Engineer: The target is a lipocalin-like domain-containing protein from Phocaeicola coprophilus, possibly just one domain of it, and the design is a 71-residue minibinder.

Target sequence: MKLKNLFAMTTIALSLIACSSNEPSDPAMEAAKAVANNYEGTFKMYVMNNNVGESAMTVQIKDQKDGKVSLEIPETGSGSMVMSAFSLTDVLVTQNGENYTLSKADTSLVAGNTNLKIQDFTGTVSGSNAQFKMSVTPGSMPMAITCEFTTTQ

Starting binder: MSEREKELLERLLNLAGGDTEFVEEVASRVENGEDIFDIMIYFSDLAKEKGIDVDEALNLILKLHAAVKNQ

Modelled complex:
């Protein structure tokens, strides 16, 4: 058996060793890292299925380094319902193939001087595309605002 | 004023028990282009004070806003 054939087999083995050198990783940590990015799109607001506002915005998804992400929502709204920029923290990320699902249990937070009740949050990320939806009730608002963000193409 | 707008204002008048002052104030603020969130907050409080069903009033006001915006 010739030495050149041994060398070719050795080269293949080295390639396999290099591919197998990945350290074990937490799927949640990897998913959070994968979706962290800036997403440019349109933020739409609905009350009782009526569009009450649209704005272009950039939503940043930040890796929290704990297997979760935060969504950084810029200031939005109009009139007396301008909501300061806020962070929706501790968002869970689940990978299904090339798609990622964002989820968050109902919560309350403070945006500037306004209490926000956030319900029914859902989101998806695929490549550079993100979409999320939630119901937001600011403290003075008589009813929930359905908010939808979708990246522009 | 469009026929859709007239229909919505008539439905709002019926909801308000014939309170023409309420309906005229709604029409004025919506048609003057006041901010929809300010309109919703104001008329939610006013409808509640007057015993008008808040959810039905706001739904008609939001539809009126959409009808005016699309002209």
């Amino acid at each position: 058996m010739k030495l050149k054939n041994l060398f070719a087999m050795t080269t293949i083995a080295l390639s396999l060793i290099a591919c197998s050198s990945n350290e074990p990783s937490d799927p949640a940590m990897e998913a959070a890292k994968a979706v962290a990015n800036n997403y440019e799109g349109t933020f739409k607001m609905y009350v009782m299925n009526n569009n009450v506002g649209e704005s272009a915005m950039t939503v940043q998804i930040k890796d929290q380094k704990d297997g979760k992400v935060s969504l950084e929502i810029p200031e939005t709204g109009s009139g007396s319902m301008v909501m300061s920029a806020f962070s929706l923290t501790d968002v869970l990320v689940t990978q299904n193939g090339e798609n990622y699902t964002l989820s968050k249990a109902d919560t309350s937070l403070v945006a500037g001087n306004t209490n926000l009740k956030i319900q029914d949050f859902t989101g998806t990320v695929s490549g550079s595309n993100a979409q999320f939806k939630m119901s937001v009730t600011p403290g003075s608002m008589p009813m929930a605002i359905t908010c939808e963000f979708t990246t522009t193409q | 004023m469009s026929e859709r707008e007239k229909e919505l204002l008539e439905r709002l008048l019926n909801l308000a028990g014939g309170d023409t002052e309420f309906v005229e104030e709604v029409a004025s603020r919506v048609e003057n282009g006041e901010d929809i969130f300010d309109i919703m907050i104001y008329f939610s409080d006013l409808a509640k004070e007057k015993g008008i069903d808040v959810d039905e009033a706001l739904n008609l006001i939001l539809k009126l806003h959409a009808a005016v915006k699309n002209q």

What is the site like?

Analyst: It is a methionine-rich patch of strands and loops. Binder helix 3 lies against target V47, V52, M81, M141 and P142, while helix 4 meets M48, N50 and M143. The structures and outcomes here are all computed predictions, not measurements.

Engineer: What happens with D35S, in the binder loop before helix 3?

Analyst: The mutant is far less likely to bind, by the model. D35 hydrogen-bonds to target S78 and rests against S78 and G79. The shorter serine may lose that anchor, but there is no reliable complex to inspect. The starting design remains the parent, our best so far.

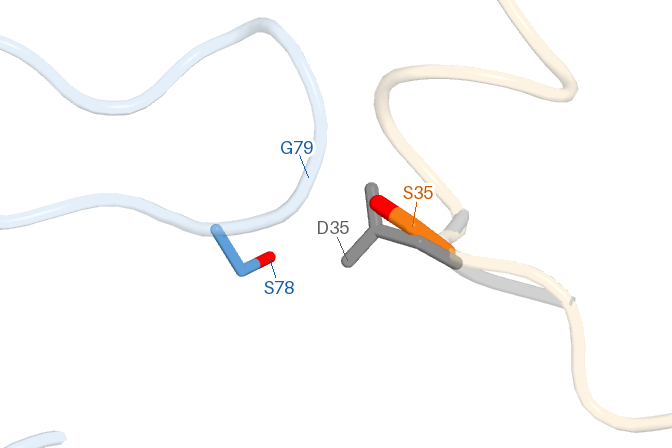
D35S is laid onto the earlier pose near target S78 and G79, with the old side chain gray, the new one orange and target residues blue. Each close-up shows one of several predicted models, with close polar atoms joined by dashes; the text counts only contacts that most of the models share.

Engineer: And D35S together with F37P in helix 3 and D55E in helix 4?

Analyst: That combination is more likely to bind, by the model, and becomes the parent. S35 only grazes target S80. F37 spread across target M45, V52, S78, M81, M141 and I145, whereas P37 sits on just M81 and M141. E55 leans on M48 and M143, which D55 hardly reached.

Binder D38 loses its hydrogen bonds to target S80, and I41 leaves M81. In exchange, I36 gains a backbone-to-backbone hydrogen bond with S80 and contact with M81, and M40 reaches P142. Helix 3 seems to settle differently, though this mutant alone cannot apportion the credit.

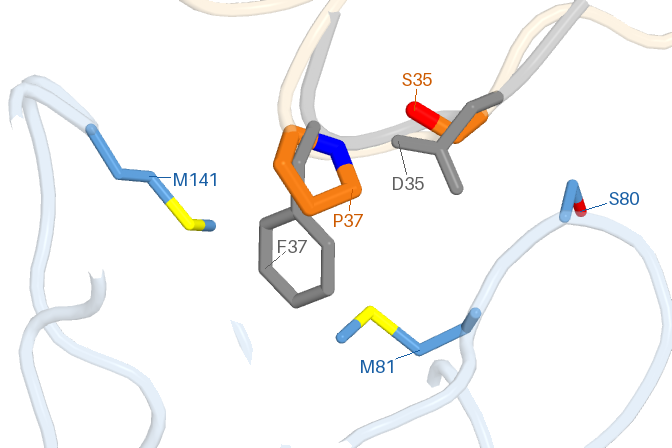
F37P and D35S are shown near target S80, M81 and M141, with the old binder laid onto the new pose.

Engineer: What about N59D in helix 4?

Analyst: The predicted chance of binding is about the same, so the parent stays. Both side chains hydrogen-bond to target N50, plausibly because each offers an oxygen to its amide.

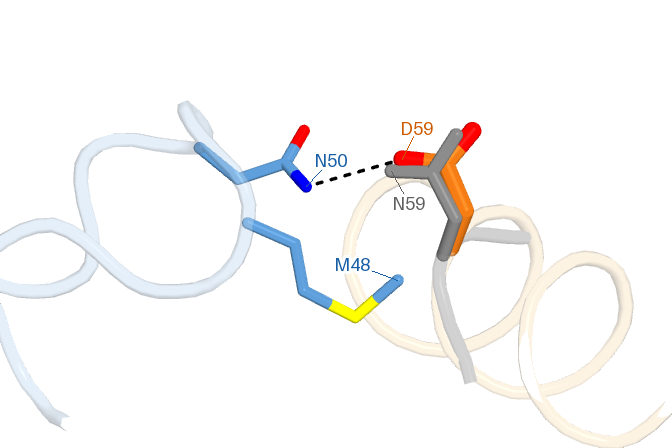
N59D is shown beside target M48 and N50.

Engineer: L62V, a turn further along?

Analyst: By the model, it is less likely to bind, and L62 stays. Leucine covers target V47, M48 and N50, while the shorter valine misses M48. Binder N59 picks up that contact, but a polar amide is probably a poor substitute against methionine.

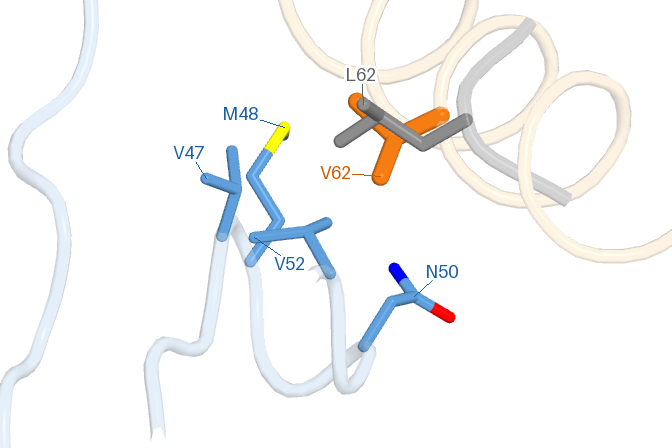
L62V is shown with target V47, M48, N50 and V52.

Engineer: And the same swap in L58V?

Analyst: Predicted binding becomes much less likely, so we keep L58. In helix 4, it touches target P142 and M143, while valine touches M48 and M143. Binder E55 also loses M143, and L62 loses M48. Valine's shorter, branched shape may unsettle the packing along this helix.

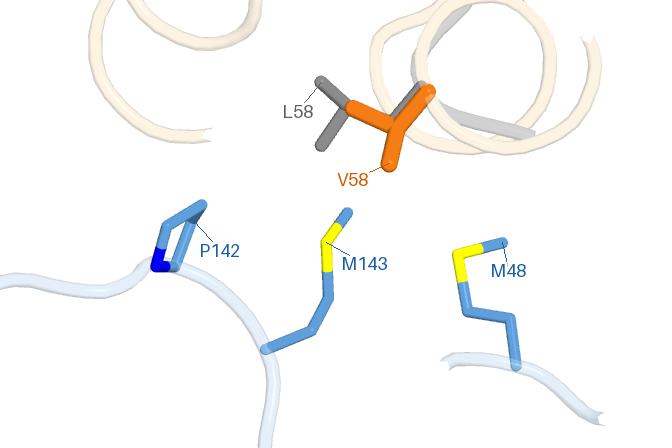
L58V is shown with target M48, P142 and M143.

Engineer: How does K63L fare in that helix?

Analyst: The model rates it less likely to bind, and it is dropped. K63 hydrogen-bonds to target N50. Leucine has no side-chain donor and only brushes that residue, which suggests this spot wants a polar partner.

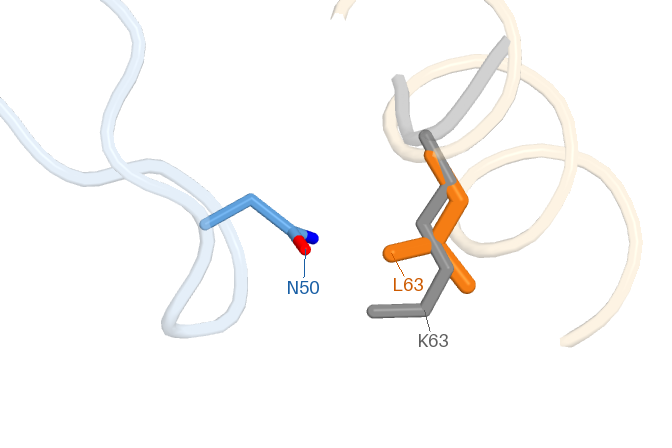
K63L is shown beside target N50.

Engineer: What if P37F restores the original phenylalanine?

Analyst: That mutant is far less likely to bind, by the model. Proline sits on target M81 and M141, but the ring goes to M45, V82, M83 and I145. Binder N59 gains M48, while I36 loses M81, M40 loses P142 and I41 loses S140. The bulk seems to displace helix 3. This isolates proline as important alongside S35 and E55, and it stays.

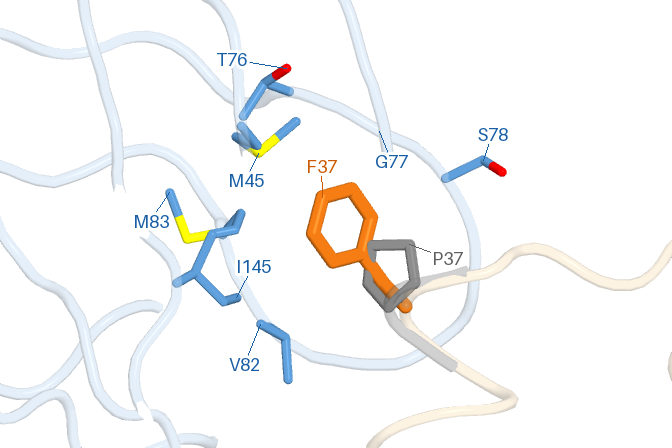
P37F is shown with target M45, T76, G77, S78, V82, M83 and I145, with the old binder laid onto the new pose.

Engineer: Next door in helix 3, what does I36V do?

Analyst: It makes binding much less likely in the prediction, so I36 remains. Valine keeps the backbone bond to target S80 and the contact with M81, but no longer packs against V52 or S80. Binder E55 loses M143 too. Isoleucine's extra carbon appears to complete a close fit.

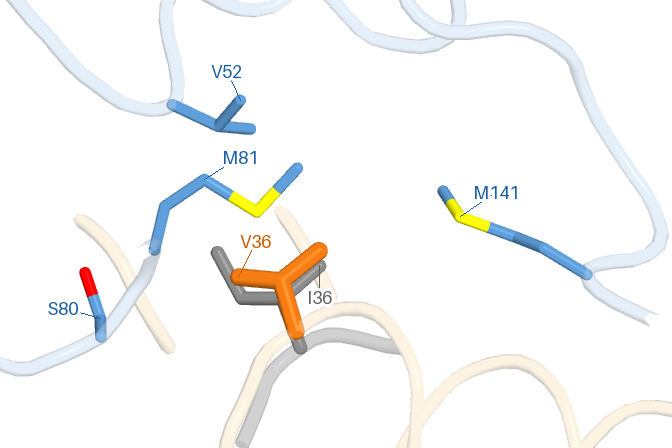
I36V is shown with target V52, S80, M81 and M141.

Engineer: And E55F in helix 4?

Analyst: The model finds it less likely to bind, and the parent stands. Both residues lie against target M48 and M143, and binder N59 gains M48. Aromatic rings often suit methionine, and these contacts don't explain the decline.

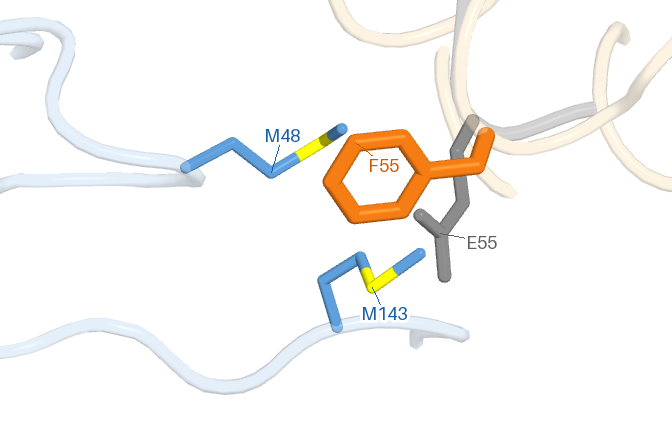
E55F is shown with target M48 and M143.

Engineer: What about K63P?

Analyst: It is far less likely to bind, by the model, and is set aside. No dependable pose emerges. Proline cannot make lysine's hydrogen bond to target N50, and it may also distort helix 4. Position 37 is near the start of its helix, where proline is more easily accommodated.

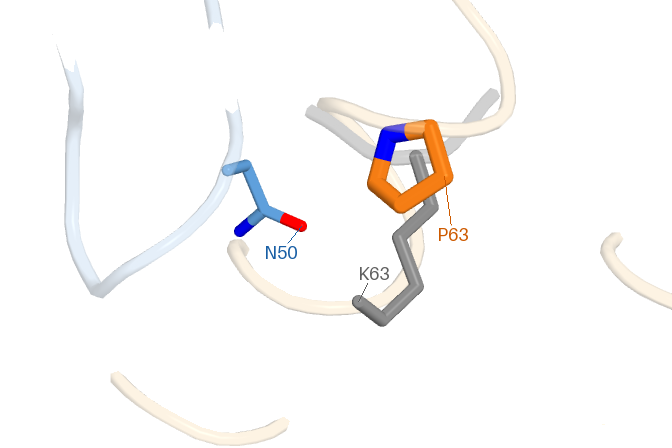
K63P is shown near target N50.

Engineer: Suppose we combine I36T, S44K and L58G?

Analyst: Predicted binding is much less likely, so none is kept. In the parent, I36 meets target V52, S80 and M81, S44 meets P142, and L58 meets P142 and M143. The mutant has no trustworthy placement. Threonine adds polarity, lysine adds charge and glycine removes a side chain, but their effects cannot be separated.

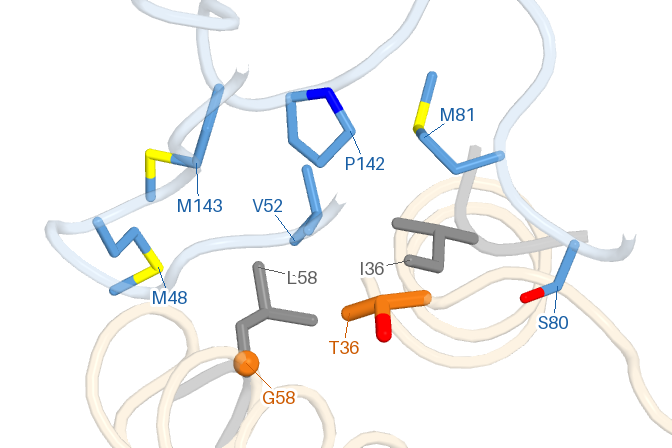
I36T and L58G are laid onto the earlier pose with target M48, V52, S80, M81, P142 and M143.

Engineer: What does H65F do, toward the end of helix 4?

Analyst: This mutant is more likely to bind, by the model, and is the new parent. Histidine hydrogen-bonds to target S80, whereas phenylalanine packs against it. The backbones of binder G33 and E34 now hydrogen-bond to S80. The nonpolar ring may leave that serine free to pair with the binder loop.

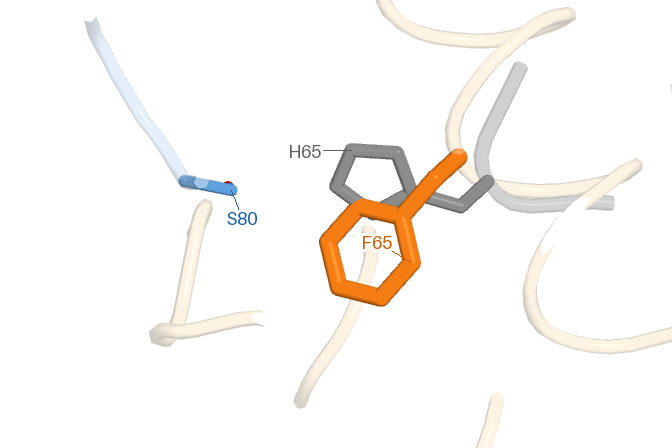
H65F is shown beside target S80.

Engineer: And S44H in helix 3?

Analyst: The model makes it more likely to bind, so H44 is carried forward. Both residues touch target P142, and binder M40 loses V47. Histidine's flat ring may cover the proline better, although the contacts alone don't establish why it helps.

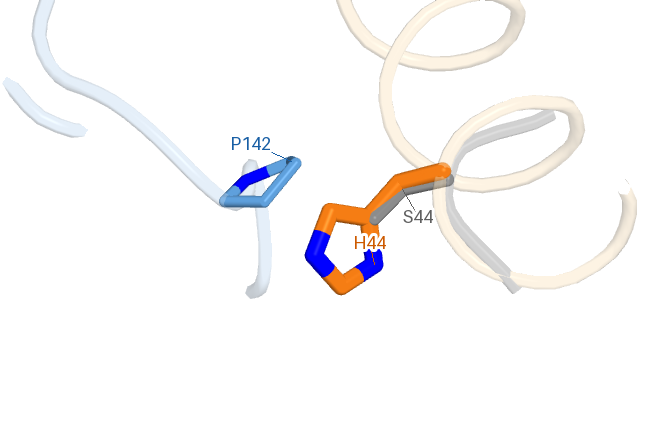
S44H is shown beside target P142.

Engineer: How about E55T?

Analyst: It is about as likely to bind as the parent, by the model, and E55 stays. In this parent, glutamate only skims target M48, and so does threonine. The position now seems peripheral.

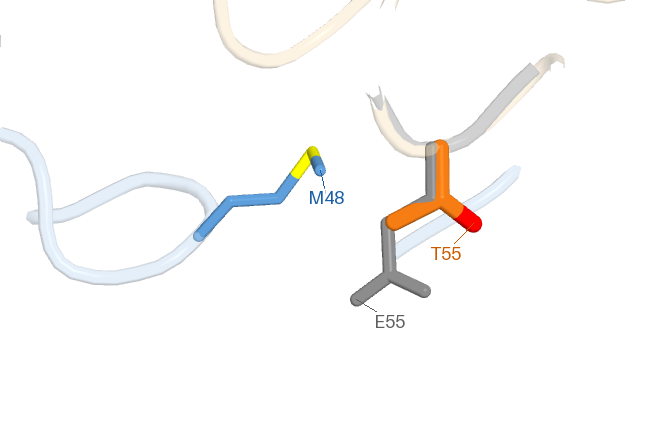
E55T is shown beside target M48.

Engineer: And I36L?

Analyst: Binding is predicted to be far less likely, so isoleucine is retained. Leucine keeps target V52, M81 and the backbone bond to S80, but loses the packing on S80, while binder F65 gains V52. Valine loses that same packing, so isoleucine's exact shape may matter, though the difference in contacts is small for such a drop.

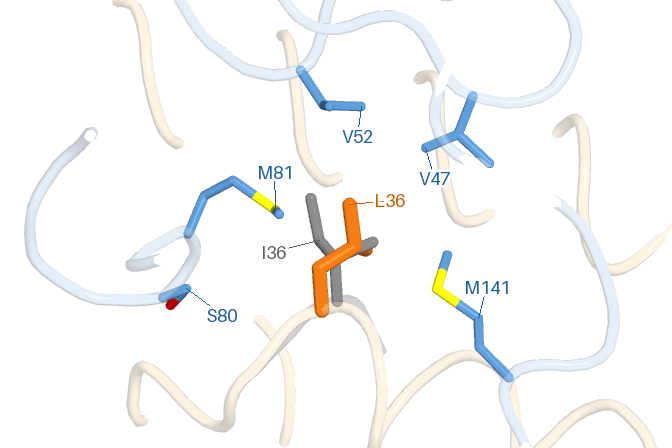
I36L is shown with target V47, V52, S80, M81 and M141.

Engineer: What about S35T, P37T and L62F together?

Analyst: By the model, that mutant is much less likely to bind, and the parent is unchanged. Beforehand, S35 grazes target S80, P37 rests on M81, P138 and M141, and L62 covers V47, M48 and N50. Afterward there is no credible pose. Losing proline or crowding position 62 could contribute, but no single change can be blamed.

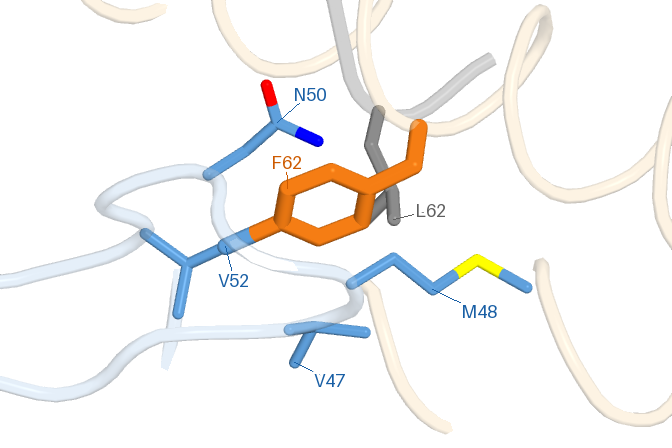
L62F is shown with target V47, M48, N50 and V52.

Engineer: Which design comes out best overall?

Analyst: The one carrying D35S, F37P, S44H, D55E and H65F. The model gives it a confident interface and finds it far more likely to bind than the start.

Final binder: MSEREKELLERLLNLAGGDTEFVEEVASRVENGESIPDIMIYFHDLAKEKGIDVEEALNLILKLFAAVKNQ

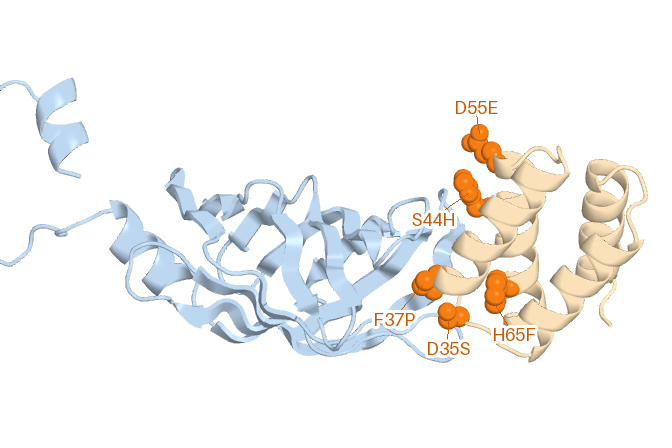
The final complex has the target in pale blue and the binder in pale orange, with side chains that differ from the start as orange spheres.

Engineer: So what does this target want from a binder?

Analyst: The predictions favor closely fitted nonpolar side chains with a few polar anchors. On helix 3, that means isoleucine at 36 against target V52, S80 and M81, compact proline at 37 against M81, P138 and M141, and histidine at 44 on P142. Binder M40 and I41 also cover the target loop around M141, though neither is varied.

On helix 4, they favor leucines at 58 and 62 beside target M48, hydrogen-bonding side chains at 59 and 63 for N50, and phenylalanine at 65. That ring lies against target S80, which bonds to the binder backbone at 33, 34 and 36. Position 59 accepts asparagine or aspartate, and 55 glutamate or threonine.

They argue against shortening either leucine, replacing I36 even with a close relative, putting phenylalanine at 37 or 55 in this arrangement, and using leucine or proline at 63. Context matters too: D35S is strongly disfavored alone, yet belongs to the best predicted design.